Nanobody mutants against 30S ribosomal protein S8

Target, 30S ribosomal protein S8: MRHDLVADMFCGIKNAEMIGKKDCLTPSSKVIESVLDIMKKQNYIGDFTKIKDGKGDKIKVNLIGNINDCNIIKPRFAVKKNEFFTWEKKYLPANNVGILILTTSKGIMDQKEAKVKDTGGRLIGFVY

Starting nanobody, numbered sequentially along the chain: QVQLVESGGGLVQAGGSLRLSCAASGRTSSIRSMGWFRQAPGKERDIVAAIRWSNGDTYYADSVKGRFTISRDNAKNTVYLQMNSLKPEDTAVYYCNALLGNRRSDPDYNSWGQGTQVTVSS

Co-folded model of the target and the binder:
Amino acid sequence: MRHDLVADMFCGIKNAEMIGKKDCLTPSSKVIESVLDIMKKQNYIGDFTKIKDGKGDKIKVNLIGNINDCNIIKPRFAVKKNEFFTWEKKYLPANNVGILILTTSKGIMDQKEAKVKDTGGRLIGFVY
Amino acid sequence: QVQLVESGGGLVQAGGSLRLSCAASGRTSSIRSMGWFRQAPGKERDIVAAIRWSNGDTYYADSVKGRFTISRDNAKNTVYLQMNSLKPEDTAVYYCNALLGNRRSDPDYNSWGQGTQVTVSS
Repeated sequence: MRHDLVADMFCGIKNAEMIGKKDCLTPSSKVIESVLDIMKKQNYIGDFTKIKDGKGDKIKVNLIGNINDCNIIKPRFAVKKNEFFTWEKKYLPANNVGILILTTSKGIMDQKEAKVKDTGGRLIGFVY
Repeated sequence: QVQLVESGGGLVQAGGSLRLSCAASGRTSSIRSMGWFRQAPGKERDIVAAIRWSNGDTYYADSVKGRFTISRDNAKNTVYLQMNSLKPEDTAVYYCNALLGNRRSDPDYNSWGQGTQVTVSS
């Protein structure tokens, strides 16, 4: 079950927000750091810091109460550059509310940036 | 402000069941989640279960999974905790909690009930 670290990160953040914790620990990876950076830039979370524990590093994520829901999207569905509206309707509660996070040939980004860069990619998860 | 009133606590023998209720009143439109915490003598208050108000997603502490069920009635702004297969270690004061849809820095981000005693005898 612990094969997907990104899923673990989303689950941990979702649960911690639901019960009112001020922070949580997530696994550390380059993908997770990129997703957290997007979430911070979009004001869903506060600062996060890597914690070295000698095994696999952890990340302490400060929570500010701005997340209503977040989760992994499995499988990582392919999204063409003209299909973002369809996927936004599927996972986000209203127009212009929330973000989809995806991997693209130009890096990991949210769908707002992907539209600007005119690129498709593969869905990783959502936050709103 | 939101006010929370718990009911349903009491004394029960091990293996028995109780159902806790928590009714919310006041500015309930801001509620994003409700849940139950418990505090045994000499211990810190710990999460038991929570439910997200918008979609019904649930969370359970490992110690109660499979035995306790949280549910809600949105029309009554009420959350319930069905506690089955009770054990002496479930003995505690159970507190209802509501998280409002405000930033964590807001003074009314958390609202708590007065608590209800649950005692499980062996």

All structures and binding effects here are computed predictions, not experimental measurements.

Should we prioritize the nanobody mutations L99I and Y109T? Both lie in CDR3, where L99 packs against target I19 and G20, and Y109 grazes target E17, G20 and G65. No, predicted binding falls below that of the starting design, which remains the incumbent, the best so far. No reliable pose emerges, so neither mutation can be singled out.

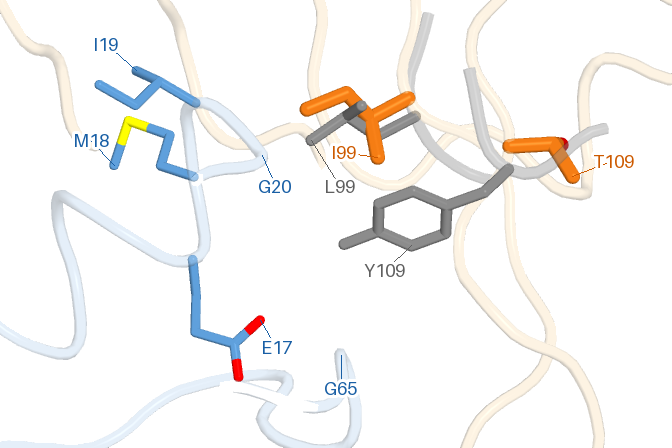
L99I and Y109T near target E17, I19, G20 and G65, with old side chains gray, new ones orange and target residues blue. The close-ups each come from a single predicted structure, whose polar contacts are dashed; some don't hold up in repeat predictions, and the text doesn't count them.

Does L99I with S105L hold the target more firmly than the incumbent does? L99 rests on target I19 and G20, while S105 in CDR3 has no steady contact. No, the predicted hold is about as firm, and the incumbent stays. I99 touches only G20, L105 makes no lasting contact, and binder R104 loses its hydrogen bond to the G20 backbone. Isoleucine seems tolerable here, which casts suspicion on Y109T in the previous mutant.

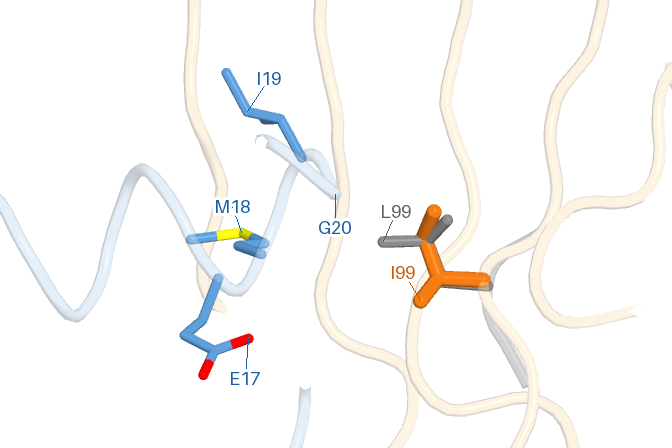
L99I beside target E17, M18, I19 and G20.

If we introduce S33W and L99R, should we expect improvement? S33 in CDR1 hydrogen-bonds to the backbone of target M18, and L99 packs on target I19 and G20. No, expect a decline. The model finds no dependable pose. Tryptophan may crowd the end of the target helix, and arginine may suit its nonpolar surface poorly.

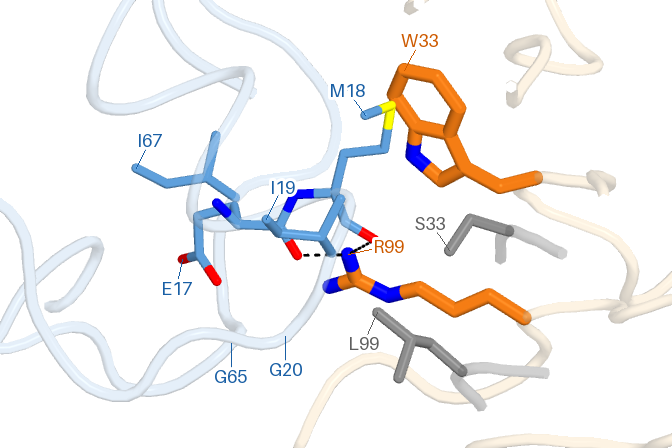
S33W and L99R near target M18, I19, G20 and G65.

Do Y59L, L100N, N102D and N110H together help, hurt or make no difference? Y59 in CDR2 packs on target N15 and I19. In CDR3, N102 brushes target G65, while L100 and N110 have no steady contact. They help predicted binding, and this mutant becomes the incumbent. H110 packs on target G20 and hydrogen-bonds to its backbone, L59 keeps only N15, D102 skims I64 through N66, and N100 stays free. The histidine's new grip is a plausible cause, though it is not tested alone.

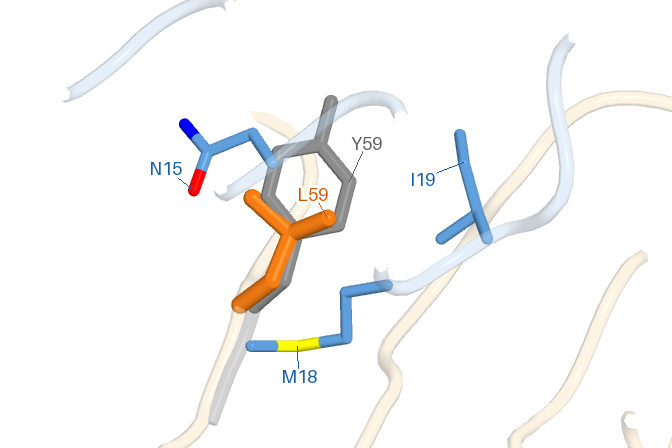
Y59L beside target N15, M18 and I19.

Does a mutant with R52Y and L59Y deserve priority? R52 in CDR2 packs on target M18 and hydrogen-bonds to the backbone of target N68, and L59 touches target N15. No, modelled binding falls. Y52 packs on K14, M18 and N68 but loses the backbone bond, Y59 regains I19, and binder N55 bonds to target D69. Added contacts may not make up for the arginine's bond, although the return to tyrosine at 59 could also contribute.

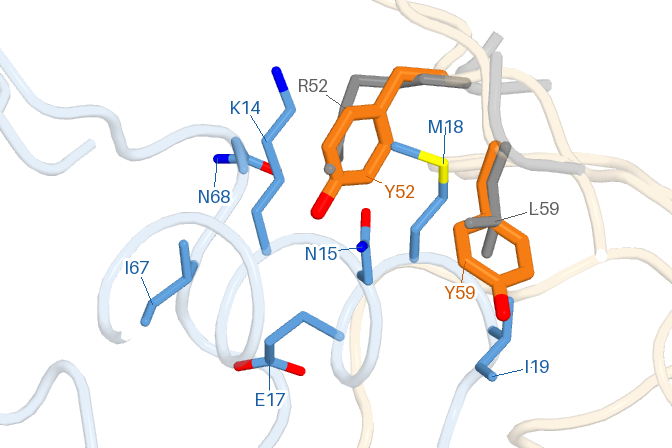
R52Y and L59Y near target K14, N15, M18, I19 and N68.

Is the target bound more firmly with N55K and L99S? N55 in CDR2 lightly touches target D69, and L99 covers target I19 and G20. No, it is predicted to be bound far less firmly. No trustworthy pose remains to show whether the lysine reaches D69. Serine gives up most of leucine's nonpolar surface, which may account for some of the loss.

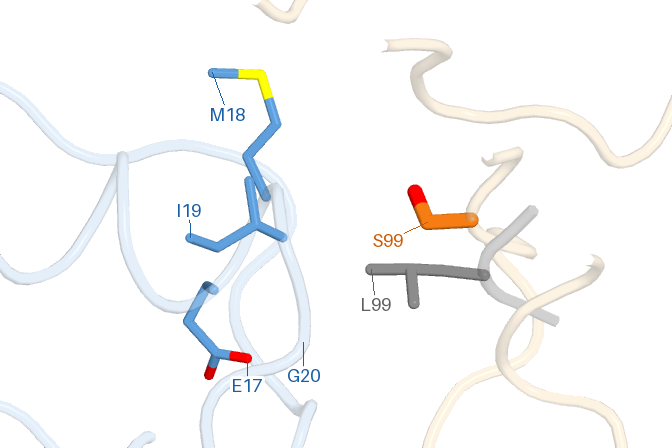
L99S beside target E17, M18, I19 and G20.

Should we expect a better binder from S105I and D106N? Neither CDR3 residue touches the target steadily. No, expect no meaningful change, so neither mutation is kept. The replacements also stay clear of the target, which probably explains why adding bulk and removing a charge matter so little.

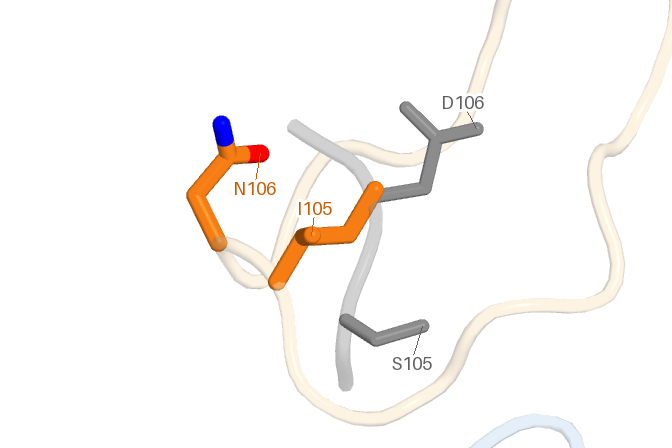
S105I and D106N, with no target residue close enough to draw.

How would you rate S33V with D106N: helpful, harmful or neutral? S33 hydrogen-bonds to the backbone of target M18, and D106 has no steady contact. Helpful, by prediction, and both pass into the new incumbent. V33 packs on M18, while N106 remains free. Binder L59 reaches target I19 and binder R103 bonds to the backbones of target G20 and I64, though binder R32 loses a bond to the target I67 backbone. A small nonpolar group suits methionine, and the earlier neutral pair containing D106N points toward valine without proving it responsible.

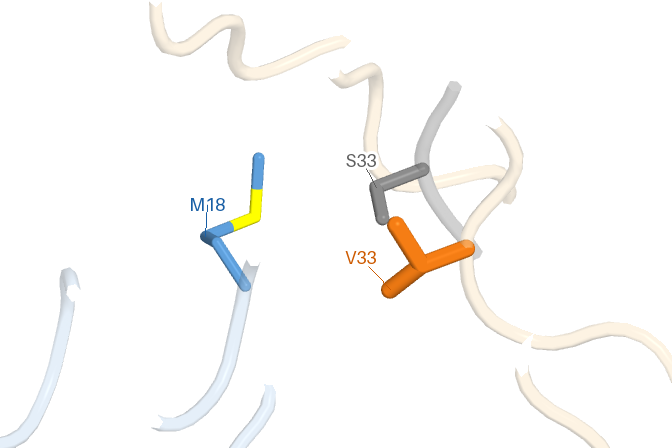
S33V beside target M18.

Should R103S with Y109W move up the list of binders to make? R103 in CDR3 hydrogen-bonds to the backbones of target G20, K21, L63 and I64 and packs on K22 and I64. Y109 rests on target G20. No, predicted binding drops sharply, and no convincing pose is found. Serine is probably too short to bridge these target loops as arginine does, though the tryptophan may add to the damage.

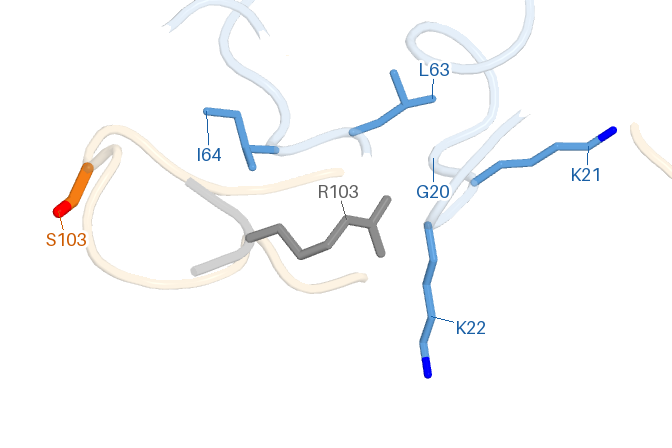
R103S, laid onto the incumbent's pose, near target G20, K21, K22, L63 and I64.

Would R103A and R104N give a firmer hold? R103 spans the target loops around G20 and I64, while R104 hydrogen-bonds to target N43 and packs on I64. No, the computed hold is far weaker, with no settled pose. Alanine has no side-chain hydrogen-bond donor and asparagine has less reach, so the loss plausibly reflects the removal of the arginines' anchoring bonds.

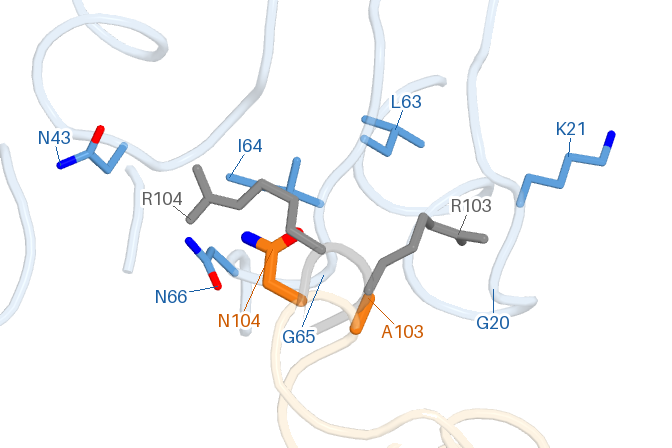
R103A and R104N near target G20, K21, N43, L63 and I64.

If we make L99I and Y109G, should the binder improve? Both original residues pack on target G20. No, expect a steep decline. The model cannot place this mutant reliably. Since L99I was tolerated in an earlier background, losing the tyrosine ring is the likelier cause, and glycine may also loosen CDR3.

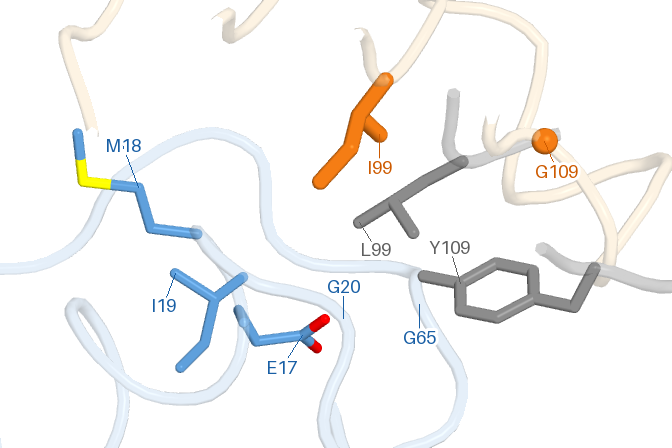
L99I and Y109G near target E17, I19, G20 and G65.

Is L99M with D102Y a help, a hindrance or neither? L99 packs on target G20, and D102 only grazes target I64 and N66. A large hindrance to predicted binding. With no reliable pose, contacts cannot explain it. Flexible methionine may fit less well than leucine, or the bulky tyrosine may disturb the neighboring binder R103.

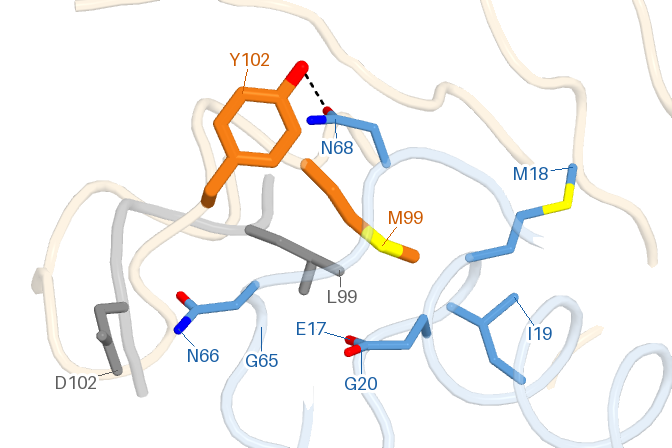
L99M and D102Y near target I19, G20, G65 and N66.

Is L99I with R104Y worth prioritizing? L99 sits against target G20, while R104 bonds to target N43 and packs on I64. No, modelled binding falls a long way. I99 packs on both I19 and G20, and Y104 keeps I64, but the N43 bond disappears and binder L59 loses target I19. This suggests that packing alone cannot replace the arginine, although L99I may share the blame.

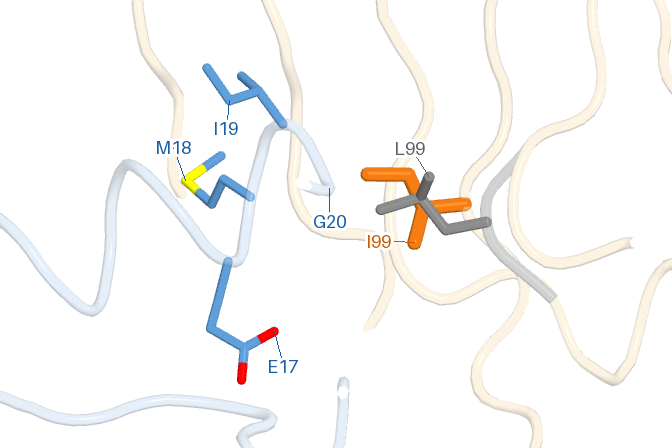
L99I near target E17, M18, I19 and G20.

Do V33W and D102S leave the target more tightly held? V33 packs on target M18, and D102 lies at the fringe of target I64 and N66. No, the predicted hold is much looser, and the pose is uncertain. Both mutants with tryptophan at 33 lose a dependable pose, hinting at limited room beside M18, though each carries another mutation.

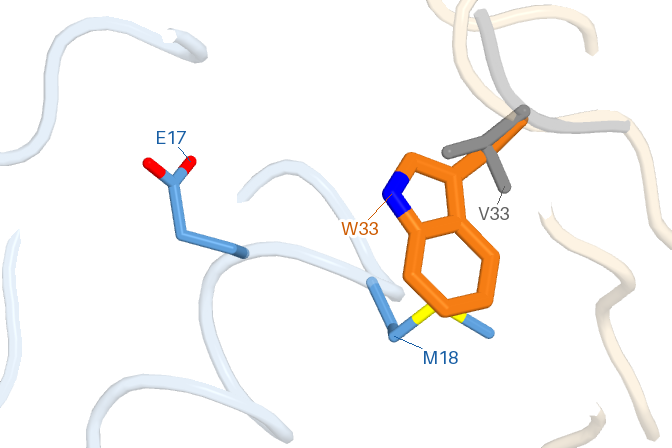
V33W, laid onto the incumbent's pose, beside target E17 and M18.

Can we expect a gain from R32N and Y109W? R32 in CDR1 hydrogen-bonds to target N66 and the G65 backbone, and Y109 packs on target G20. No, expect a decline. N32 bonds to N68 instead, and W109 moves to K22. Binder R103 gains a salt bridge with target E17 and packing on G65, but loses K22 and its bonds to the G20 and K21 backbones. The larger ring may displace R103 from a more favorable position.

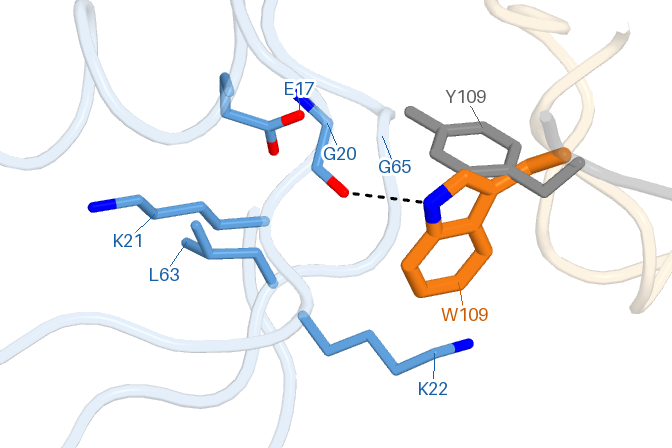
Y109W near target E17, G20, K21, K22 and G65.

Where does R32Y with Y109K fall: helpful, harmful or neutral? R32 bonds to target G65 and N66, and Y109 lies on target G20. Very harmful to predicted binding. The pose shifts, with Y32 bonding to the target I67 backbone and packing on N68, and K109 making no steady contact. Binder R52 forms a salt bridge with target D69 but nears the like-charged K14. Binder R103 again lets go of target G20, K21 and K22, suggesting that R32, Y109 or both help keep it seated.

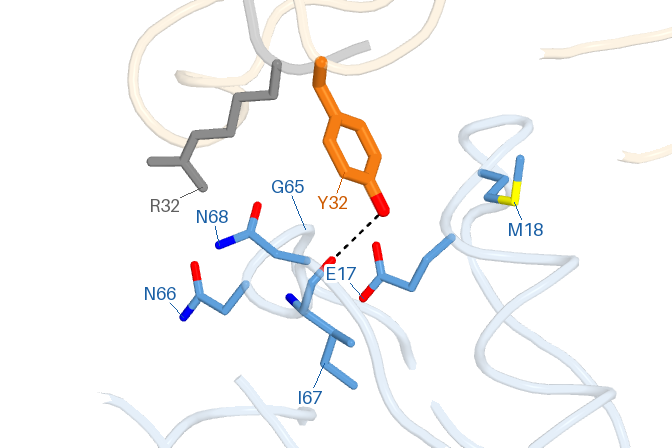
R32Y near target G65, N66, I67 and N68.

Should we give priority to W53R and S105I? Neither W53 in CDR2 nor S105 has a steady target contact. Yes, predicted binding rises, and this mutant takes over as incumbent. The new residues also stay off the target. Elsewhere, binder F37 packs on target I19 and binder D102 bonds to target N66, while V33 loses target M18. Any benefit appears indirect, and the contacts do not reveal its source.

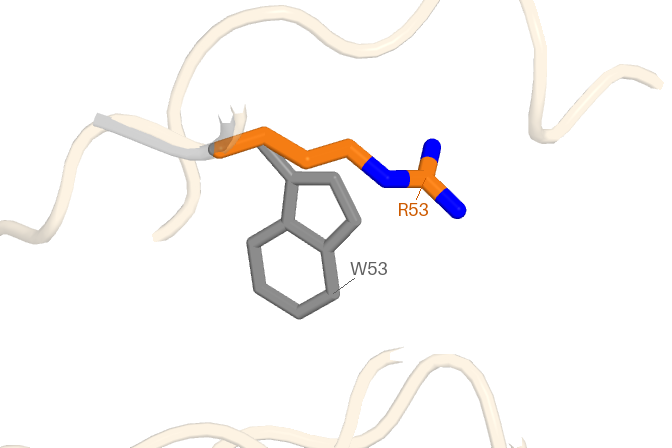
W53R, with no target residue near enough to draw.

Do D57N and L59F bind the target more firmly than the incumbent does? D57 in CDR2 forms a salt bridge with target K14 but sits near the like-charged target D69. L59 packs on target N15, M18 and I19. Yes, more firmly in the prediction, and both are kept. N57 only brushes K14, M18, N68 and D69, while F59 covers the same residues as leucine. Binder V33 and A50 gain packing on M18, and F37 loses I19. Relief of charge repulsion may outweigh the lost salt bridge, or the ring may fit the helix better.

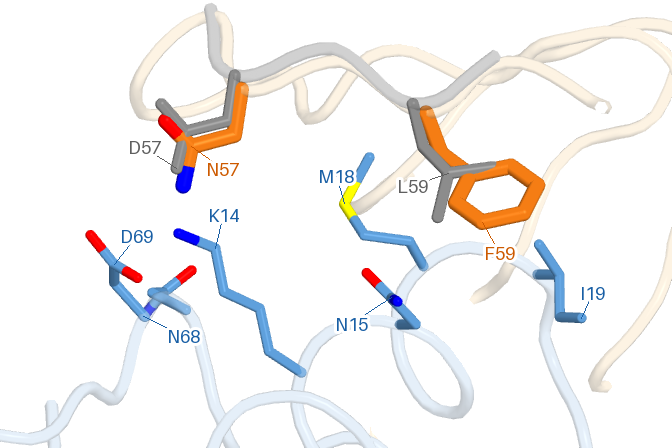
D57N and L59F near target K14, N15, M18, I19, N68 and D69.

That mutant is the best overall, with a confidently modelled interface and predicted binding far better than at the start. It carries S33V, W53R, D57N, Y59F, L100N, N102D, S105I, D106N and N110H.

Final nanobody: QVQLVESGGGLVQAGGSLRLSCAASGRTSSIRVMGWFRQAPGKERDIVAAIRRSNGNTFYADSVKGRFTISRDNAKNTVYLQMNSLKPEDTAVYYCNALNGDRRINPDYHSWGQGTQVTVSS

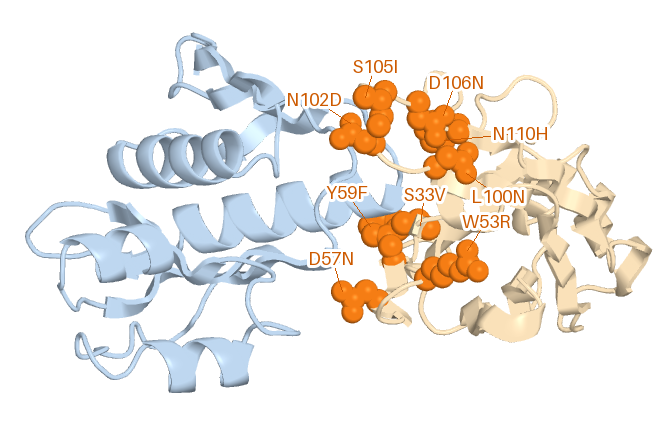
The final complex, with the target pale blue, the binder pale orange and side chains that differ from the start as orange spheres.

The predictions favor nonpolar cover for the target helix at M18 and I19, supplied by small V33 and A50, framework I47 and aromatic F59. Around target G20, they favor leucine at binder 99, tyrosine at 109 and histidine at 110, which both packs and hydrogen-bonds.

They also favor long hydrogen-bond donors that reach the target's exposed backbone: binder R103 to G20, K21, L63 and I64, and R52 to I67 and N68. Binder R104, D102, and S54 with N55 add polar contacts to target N43, N66 and N68 respectively. Between the opposite charges of target K14 and D69, a neutral residue at binder 57 appears suitable.

The predictions argue against replacing the arginines at binder 32, 52, 103 and 104, putting tryptophan at 33, making 99 polar or charged, or exchanging Y109. Positions 105 and 106 look more forgiving. Since every mutant combines mutations, these preferences for individual positions remain inferences.